# Fitting a nanobody to a DUF4214 protein

How does a binder cover a greasy patch that has charges all around it? Burying nonpolar side chains is favorable, but burying a charge without a partner is costly. This is the problem posed by a mostly helical site on a DUF4214 domain-containing protein from an unclassified Caulobacter.

The target, possibly one domain of the full protein: MTAGDRFIQSAPLKARFRDAHERRAYQRALEVARRIVDDPSLLEKGRAFLDRFVKDDPRQRRGYALWIETLRLEPEQVVRLLIADDEQGAFLRETAPVFTTISPDMARQLTSRSA

The starting nanobody: QVQLQESGGGLVQAGGSLRLSCAASGRGFFIFGMGWFRQAPGKEREFVAAITWIAGTTNYADSVKGRFTISRDNAKNTVYLQMNSLKPEDTAVYYCAADFIGSSGKESYYWGQGTQVTVSS

Predicted starting complex, target first:
């Protein structure tokens, strides 16, 4: 059992969703969080994504600002905020940069196990 | 609705200290940051200090650096302004301000009613 697996097992998780799209997005966020706990350097990739693709887009100004502030925290705190069942967590998930790529096969597995 | 409640103003002699508080309440929003502005009679409202909610990043007007300290208590949704070495020119109405993000990312910026700070020479 990895540190990421232990983190997810012990975390208070969102259980209620409006539709399948929101549930799938949350399951992807959980996998991203697990990977970040196991490899915190993925946060640097997310920061690079923000700087390259998000920083100068006026429509993403608030998401950019919030993510830059969030990335000042320790990695475990970042992932706790990312998966939190509250308004801030939902906004962070909607505006999250790319930290890592989840393969199409893995994405299908996450959806099937959650159904 | 979001509401901001300031407290802690008053009269103090030059060289003295005061601590302002501002508590935020409401639903459907989360705080991006909070801060303080002030307005003296006959002058424009000016920025004093601000703090971000997640990381606690602070920013100060040059006129108060080294004398004022902004801090927050996330659990209480409260921001504080510790004002030391007060001068007569610090006399003003101090306004709490909050930068909230609501559902769907809509920006909301709120002002308190203000609290009077008077520094006598």
């Amino acid at each position: 059992m990895t540190a990421g697996d232990r983190f997810i097992q012990s975390a208070p998780l969102k259980a209620r969703f409006r539709d399948a799209h929101e549930r799938r997005a949350y399951q992807r966020a959980l996998e991203v969080a697990r990977r970040i706990v196991d490899d915190p350097s993925l946060l640097e990739k997310g920061r690079a994504f923000l700087d390259r693709f998000v920083k100068d887009d006026p429509r993403q100004r608030r998401g950019y600002a919030l993510w830059i502030e969030t990335l000042r925290l320790e990695p475990e705190q970042v992932v706790r905020l990312l998966i939190a069942d509250d308004e801030q967590g939902a906004f962070l998930r909607e505006t999250a940069p790319v930290f890592t790529t989840i393969s199409p096969d893995m994405a299908r597995q996450l959806t099937s196990r959650s159904a | 609705q979001v509401q901001l409640q300031e407290s802690g103003g008053g009269l103090v002699q030059a060289g003295g200290s005061l601590r302002l508080s501002c508590a935020a309440s409401g639903r459907g929003f989360f705080i991006f940051g909070m801060g303080w502005f002030r307005q003296a009679p006959g002058k424009e409202r000016e920025f004093v200090a601000a703090i971000t909610w997640i990381a606690g990043t602070t920013n100060y007007a040059d006129s108060v650096k080294g004398r004022f300290t902004i801090s927050r208590d996330n659990a209480k949704n409260t921001v504080y302004l510790q004002m030391n070495s007060l001068k007569p020119e610090d006399t003003a109405v101090y306004y709490c301000a909050a930068d909230f993000i609501g559902s769907s990312g809509k920006e909301s910026y709120y002002w308190g009613q203000g609290t009077q700070v008077t520094v006598s020479s």

All structures here are modeled, so read every effect on binding as a prediction, not a measurement. Numbering runs sequentially along each chain rather than following an antibody scheme.

The target offers nonpolar A65, L66, L73, L81 and F91 among polar R61, R62, E69, R72, E87 and Q88. The nanobody meets them with its three binding loops, CDR1, CDR2 and CDR3. Every substitution below is in the binder and is applied to the working design, the best so far.

## Design 1

Are F29→G in CDR1 and K106→D in CDR3 likely to gain or lose affinity? They are predicted to gain it, and both enter the working design. Neither original residue holds a steady contact. G29 now brushes target E87, while D106 still has no partner. Backbone freedom or altered charge may help, but the two effects cannot be separated.

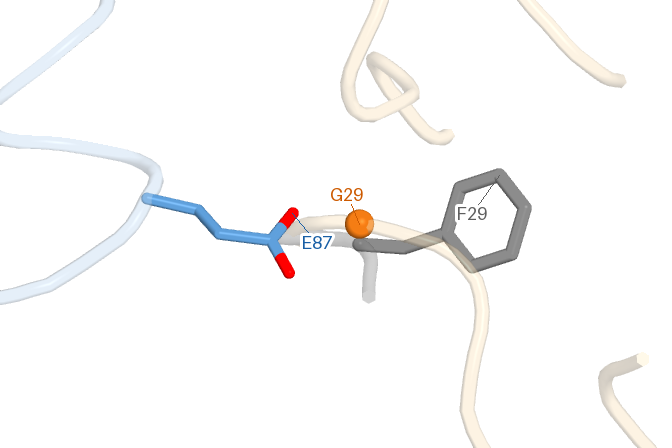
F29→G beside target E87, with the old side chain gray, the new one orange and target residues blue. Only one of the repeated predictions is pictured each time, with dashes for its possible hydrogen bonds; some don't hold up in repeat predictions, and the text doesn't count them.

## Design 2

Does I101→Y in CDR3 make a stronger or weaker binder? Stronger, the model predicts, and it is carried forward. In the working design I101 rests against target F91 alone, whereas tyrosine also reaches R62. An aromatic ring plausibly suits both neighbors, since it can lie against another ring or along an arginine.

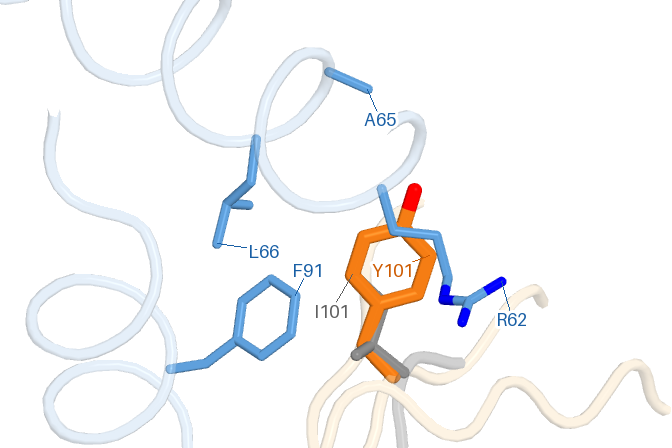
I101→Y with target R62, A65, L66 and F91.

## Design 3

Should you prioritize T52→Q in CDR2? No, predicted binding falls sharply. T52 nestles against target E69 and hydrogen-bonds to it, but glutamine only grazes it. Nearby contacts shift too: binder F32 leaves E69, I54 leaves L73 and Y101 leaves R62. Glutamine can donate hydrogen bonds, but it seems too long for this spot.

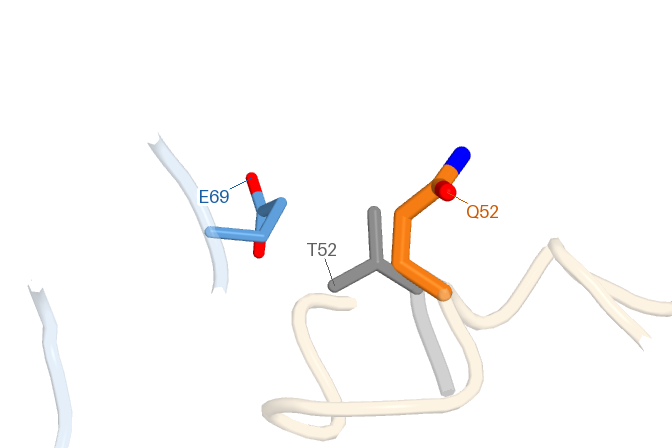
T52→Q beside target E69.

## Design 4

Would F100→V with S108→Y, both in CDR3, gain or lose affinity? Probably neither; predicted affinity holds, and the working design stays as it is. Neither position touches the target steadily before or after, which may explain why changing their size matters so little.

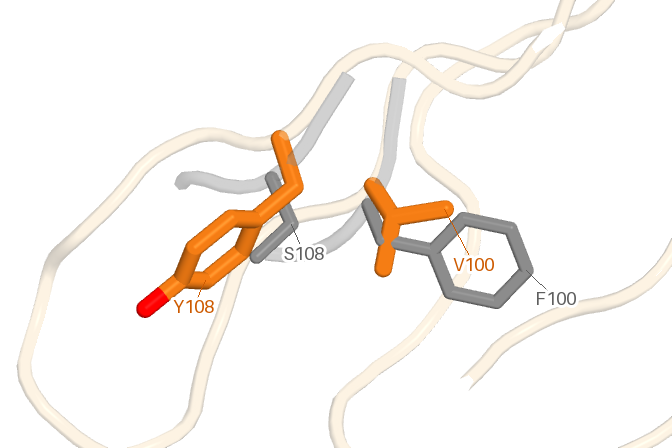
F100→V and S108→Y, with no target residue close enough to draw.

## Design 5

Is the binder stronger or weaker with G29→N in CDR1 plus I54→S and T57→N in CDR2? It is predicted to be much weaker, with no reliable pose. In the working design, G29's backbone hydrogen-bonds to target E87, T57 hydrogen-bonds to E69, and I54 sits against L66, L73, L81 and Q88. Small, polar serine is a poor match for those leucines, though any of the three changes could contribute.

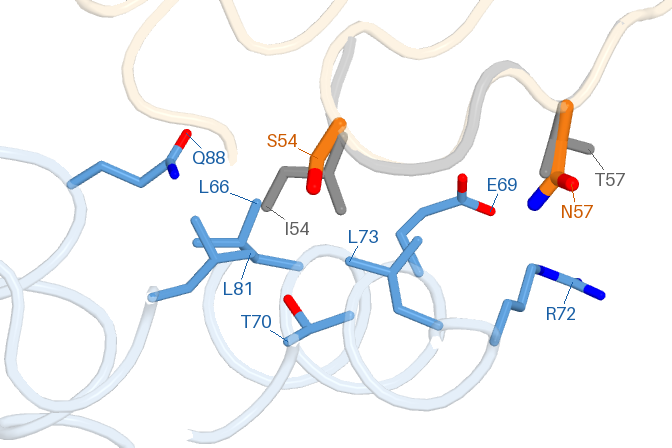
I54→S and T57→N laid onto the earlier pose, with target L66, E69, L73, L81 and Q88.

## Design 6

Do A55→D in CDR2 and Y101→S in CDR3 deserve priority? No, expected binding drops steeply, and the model cannot place the binder with confidence. A55 lies against target E69 and R72, so aspartate could be repelled by the glutamate despite the nearby arginine. Serine, meanwhile, removes the ring that covers R62 and F91. Either could be responsible.

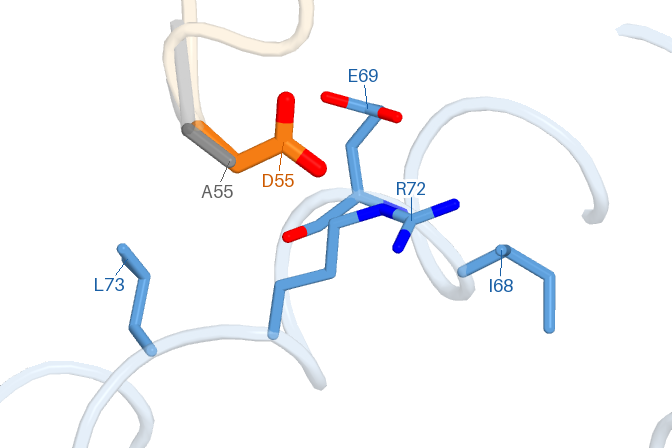
A55→D laid onto the earlier pose, with target I68, E69, R72 and L73.

## Design 7

Is G102→E in CDR3 likely to raise or lower affinity? It is predicted to lower it. G102 lightly touches target F91, and glutamate finds no steady partner. So small a contact hardly explains the loss; perhaps the loop needs glycine's flexibility or tolerates the added charge poorly.

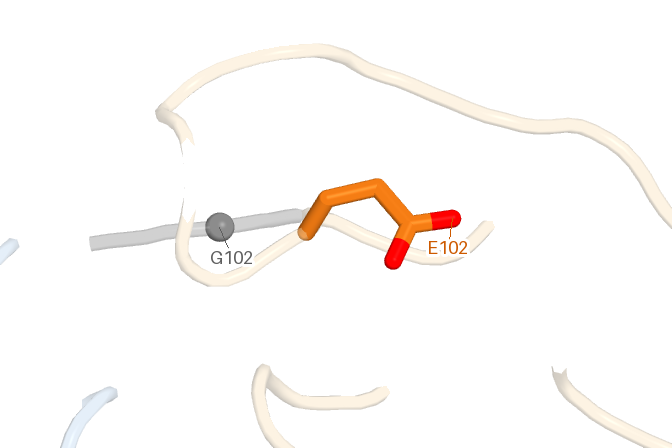
G102→E, with no target residue close enough to draw.

## Design 8

Do G29→Q, T57→A and Y101→A, one in each loop, strengthen or weaken binding? They weaken it greatly in the model. Position 29 loses its backbone hydrogen bond to target E87, and A57 lacks the hydroxyl that bonds to E69. A101 gives up F91 and only skims R62. Binder D99 gains a salt bridge to R62, which apparently cannot offset the combined losses.

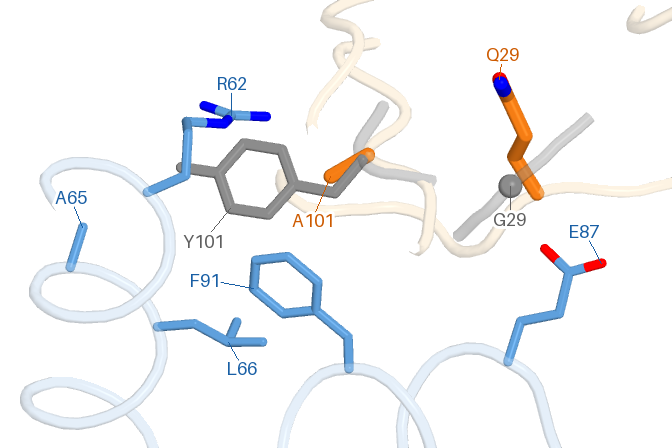
Y101→A and G29→Q with target R62, A65, L66, E87 and F91.

## Design 9

Would you put G29→S and F30→M in CDR1, with G105→S in CDR3, high on your list? You should not, as computed binding is far poorer. F30 spans target L66, E87, Q88 and F91, while methionine keeps only E87. The backbone hydrogen bonds from position 29 to E87 and from 105 to R62 also vanish, and binder Y101 shifts from R62 toward L66 and Q88. A flexible chain may be a poor substitute for a broad ring, although F30→M is not tested alone.

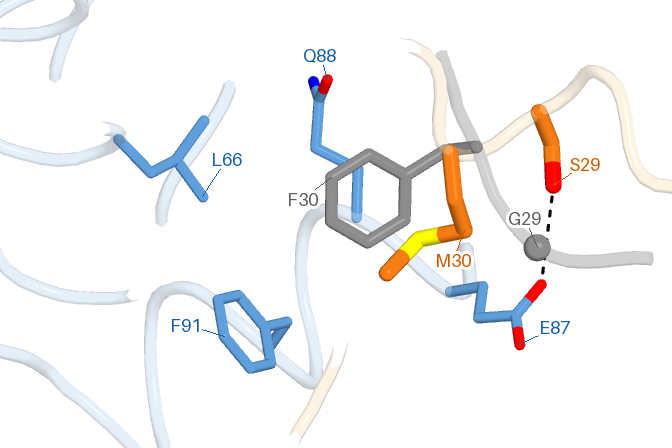
F30→M and G29→S with target L66, E87, Q88 and F91.

## Design 10

Does affinity rise or fall with I54→H in CDR2 and S103→K in CDR3? It is predicted to fall a long way. Histidine keeps target L66 and L81 and adds a hydrogen bond to Q88, but loses L73. Lysine trades serine's snug contact with E87 for glancing ones with F91 and E94. The new bond may be worth less than the lost packing, but the cost cannot be assigned to one substitution.

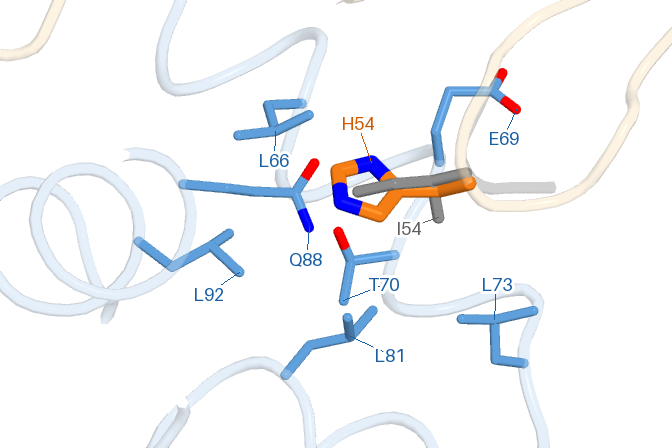
I54→H with target L66, L73, L81 and Q88.

## Design 11

Is the CDR3 variant Y101→D stronger or weaker than the working design? Much weaker, by prediction. Aspartate forms salt bridges with target R61 and R62, plus a backbone hydrogen bond to R61. However, it abandons F91, while binder G105 loses its bond to R62 and F32 slips off E69. Exposed salt bridges compete with water, and here they seem unable to replace nonpolar packing.

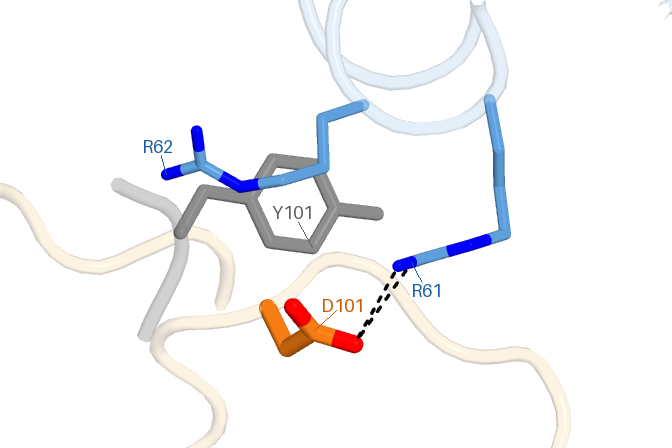
Y101→D with target R61 and R62, the old binder laid onto the new pose.

## Design 12

Is S104→G in CDR3 worth prioritizing? Not particularly; predicted binding is about unchanged, and it is not kept. Neither residue contacts the target steadily. Binder G29 loses its hydrogen bond to target E87, which suggests that this bond is not essential.

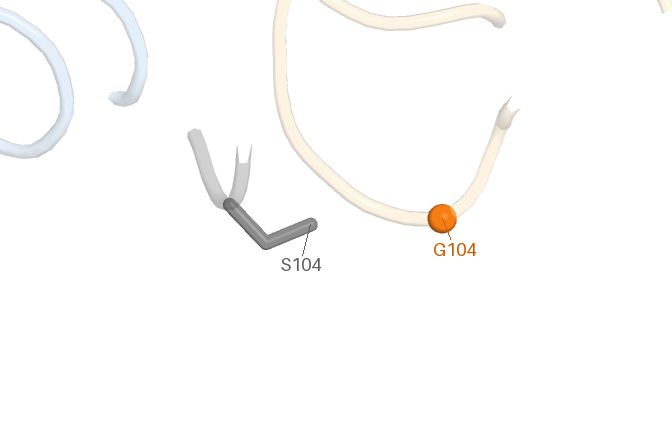
S104→G, the old binder laid onto the new pose, with no target residue close enough to draw.

## Design 13

Would F100→V alone gain or lose affinity? Likely neither: the prediction is level, and the working design stands. As in design 4, this CDR3 position has no lasting target contact with either side chain, so its ring appears dispensable.

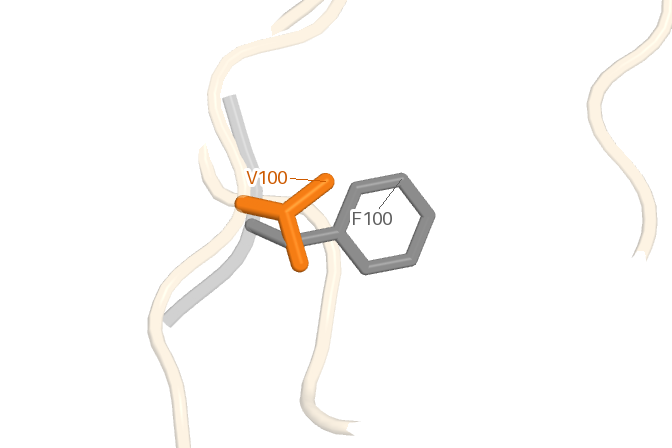
F100→V, with no target residue close enough to draw.

## Design 14

Do A55→I in CDR2 and G105→I in CDR3 give a stronger or weaker binder? A far weaker one is predicted. I55 keeps target E69 and R72 and adds L73, but binder T57 loses its hydrogen bond to E69. Position 105 also loses its backbone bond to R62. Added bulk at either position may be pushing polar partners apart.

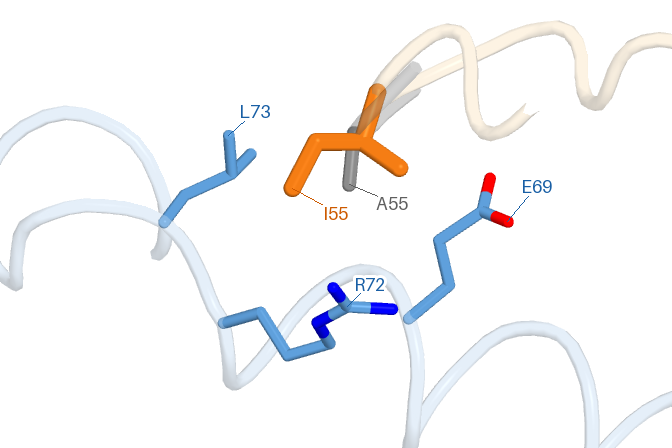
A55→I with target E69, R72 and L73.

## Design 15

Should F30→K and F32→I in CDR1, with Y101→E in CDR3, be a priority? No, predicted binding collapses and no dependable pose emerges. F32 normally covers target A65, L66 and E69, while F30 and Y101 both meet F91. Removing all three rings and adding two charges probably leaves this nonpolar surface poorly matched.

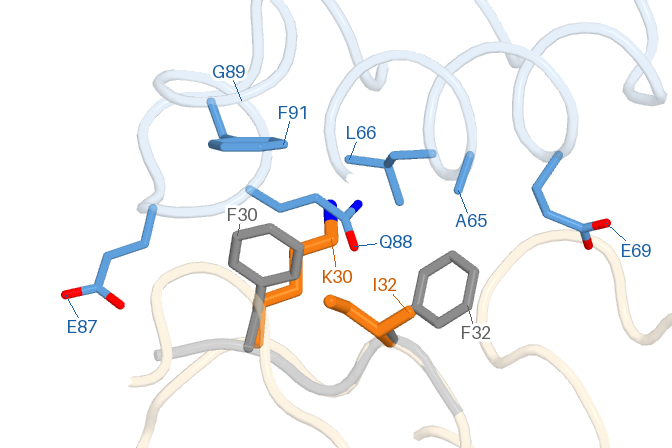
F30→K and F32→I laid onto the earlier pose, with target A65, L66, E69, E87, Q88 and F91.

## Design 16

Is G33→S in CDR1, with F100→V and E107→G in CDR3, likely to gain or lose affinity? A gain is predicted, and all three are kept. Positions 33 and 100 have no steady target contact before or after. Position 107 gives up a salt bridge to target R61 and now only brushes R62. Since F100→V is neutral alone, the benefit probably involves one or both of the others, but the contacts do not explain it.

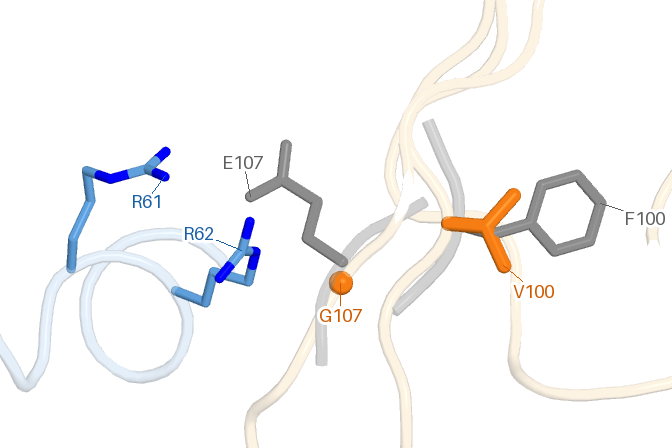
E107→G and F100→V with target R61 and R62.

## The resulting nanobody

Design 16 is the best overall, with a confidently modeled interface and far better predicted binding than the start. It carries F29→G, G33→S, F100→V, I101→Y, K106→D and E107→G.

Its sequence: QVQLQESGGGLVQAGGSLRLSCAASGRGGFIFSMGWFRQAPGKEREFVAAITWIAGTTNYADSVKGRFTISRDNAKNTVYLQMNSLKPEDTAVYYCAADVYGSSGDGSYYWGQGTQVTVSS

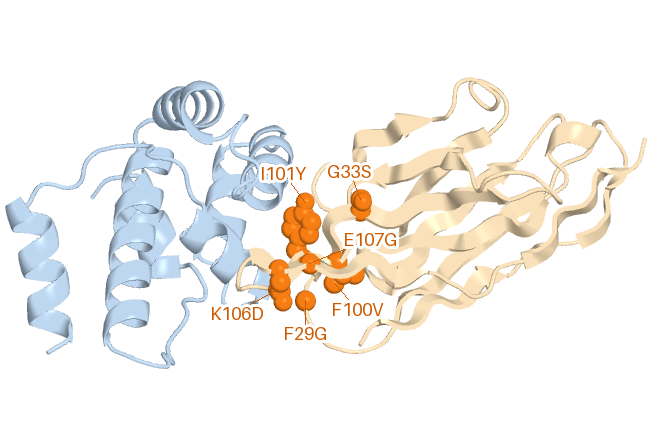
The whole final complex, with the target pale blue, the binder pale orange and side chains that differ from the start as orange spheres.

## What this target wants

The predictions favor nonpolar cover for the target's leucines and F91. In the binder, that means rings at F30 and F32, an aliphatic I54 among L66, L73 and L81, and tyrosine at 101 bridging R62 and F91. The evidence for Y101 is the most direct, because the other three change only in combinations.

Around target E69, the models favor compact residues: T52 and T57 to donate hydrogen bonds, with a small A55 beside them. They also favor keeping glycine at binder positions 29, 102 and 105, though only 102 is tested alone. Positions 100, 104 and 108 appear tolerant of the changes tried.

Avoid lengthening T52, crowding the E69 hydrogen bonds, or trading nonpolar packing for charge. The target's arginines invite salt bridges, but Y101→D makes them and is predicted to bind far worse, while the best design does without them.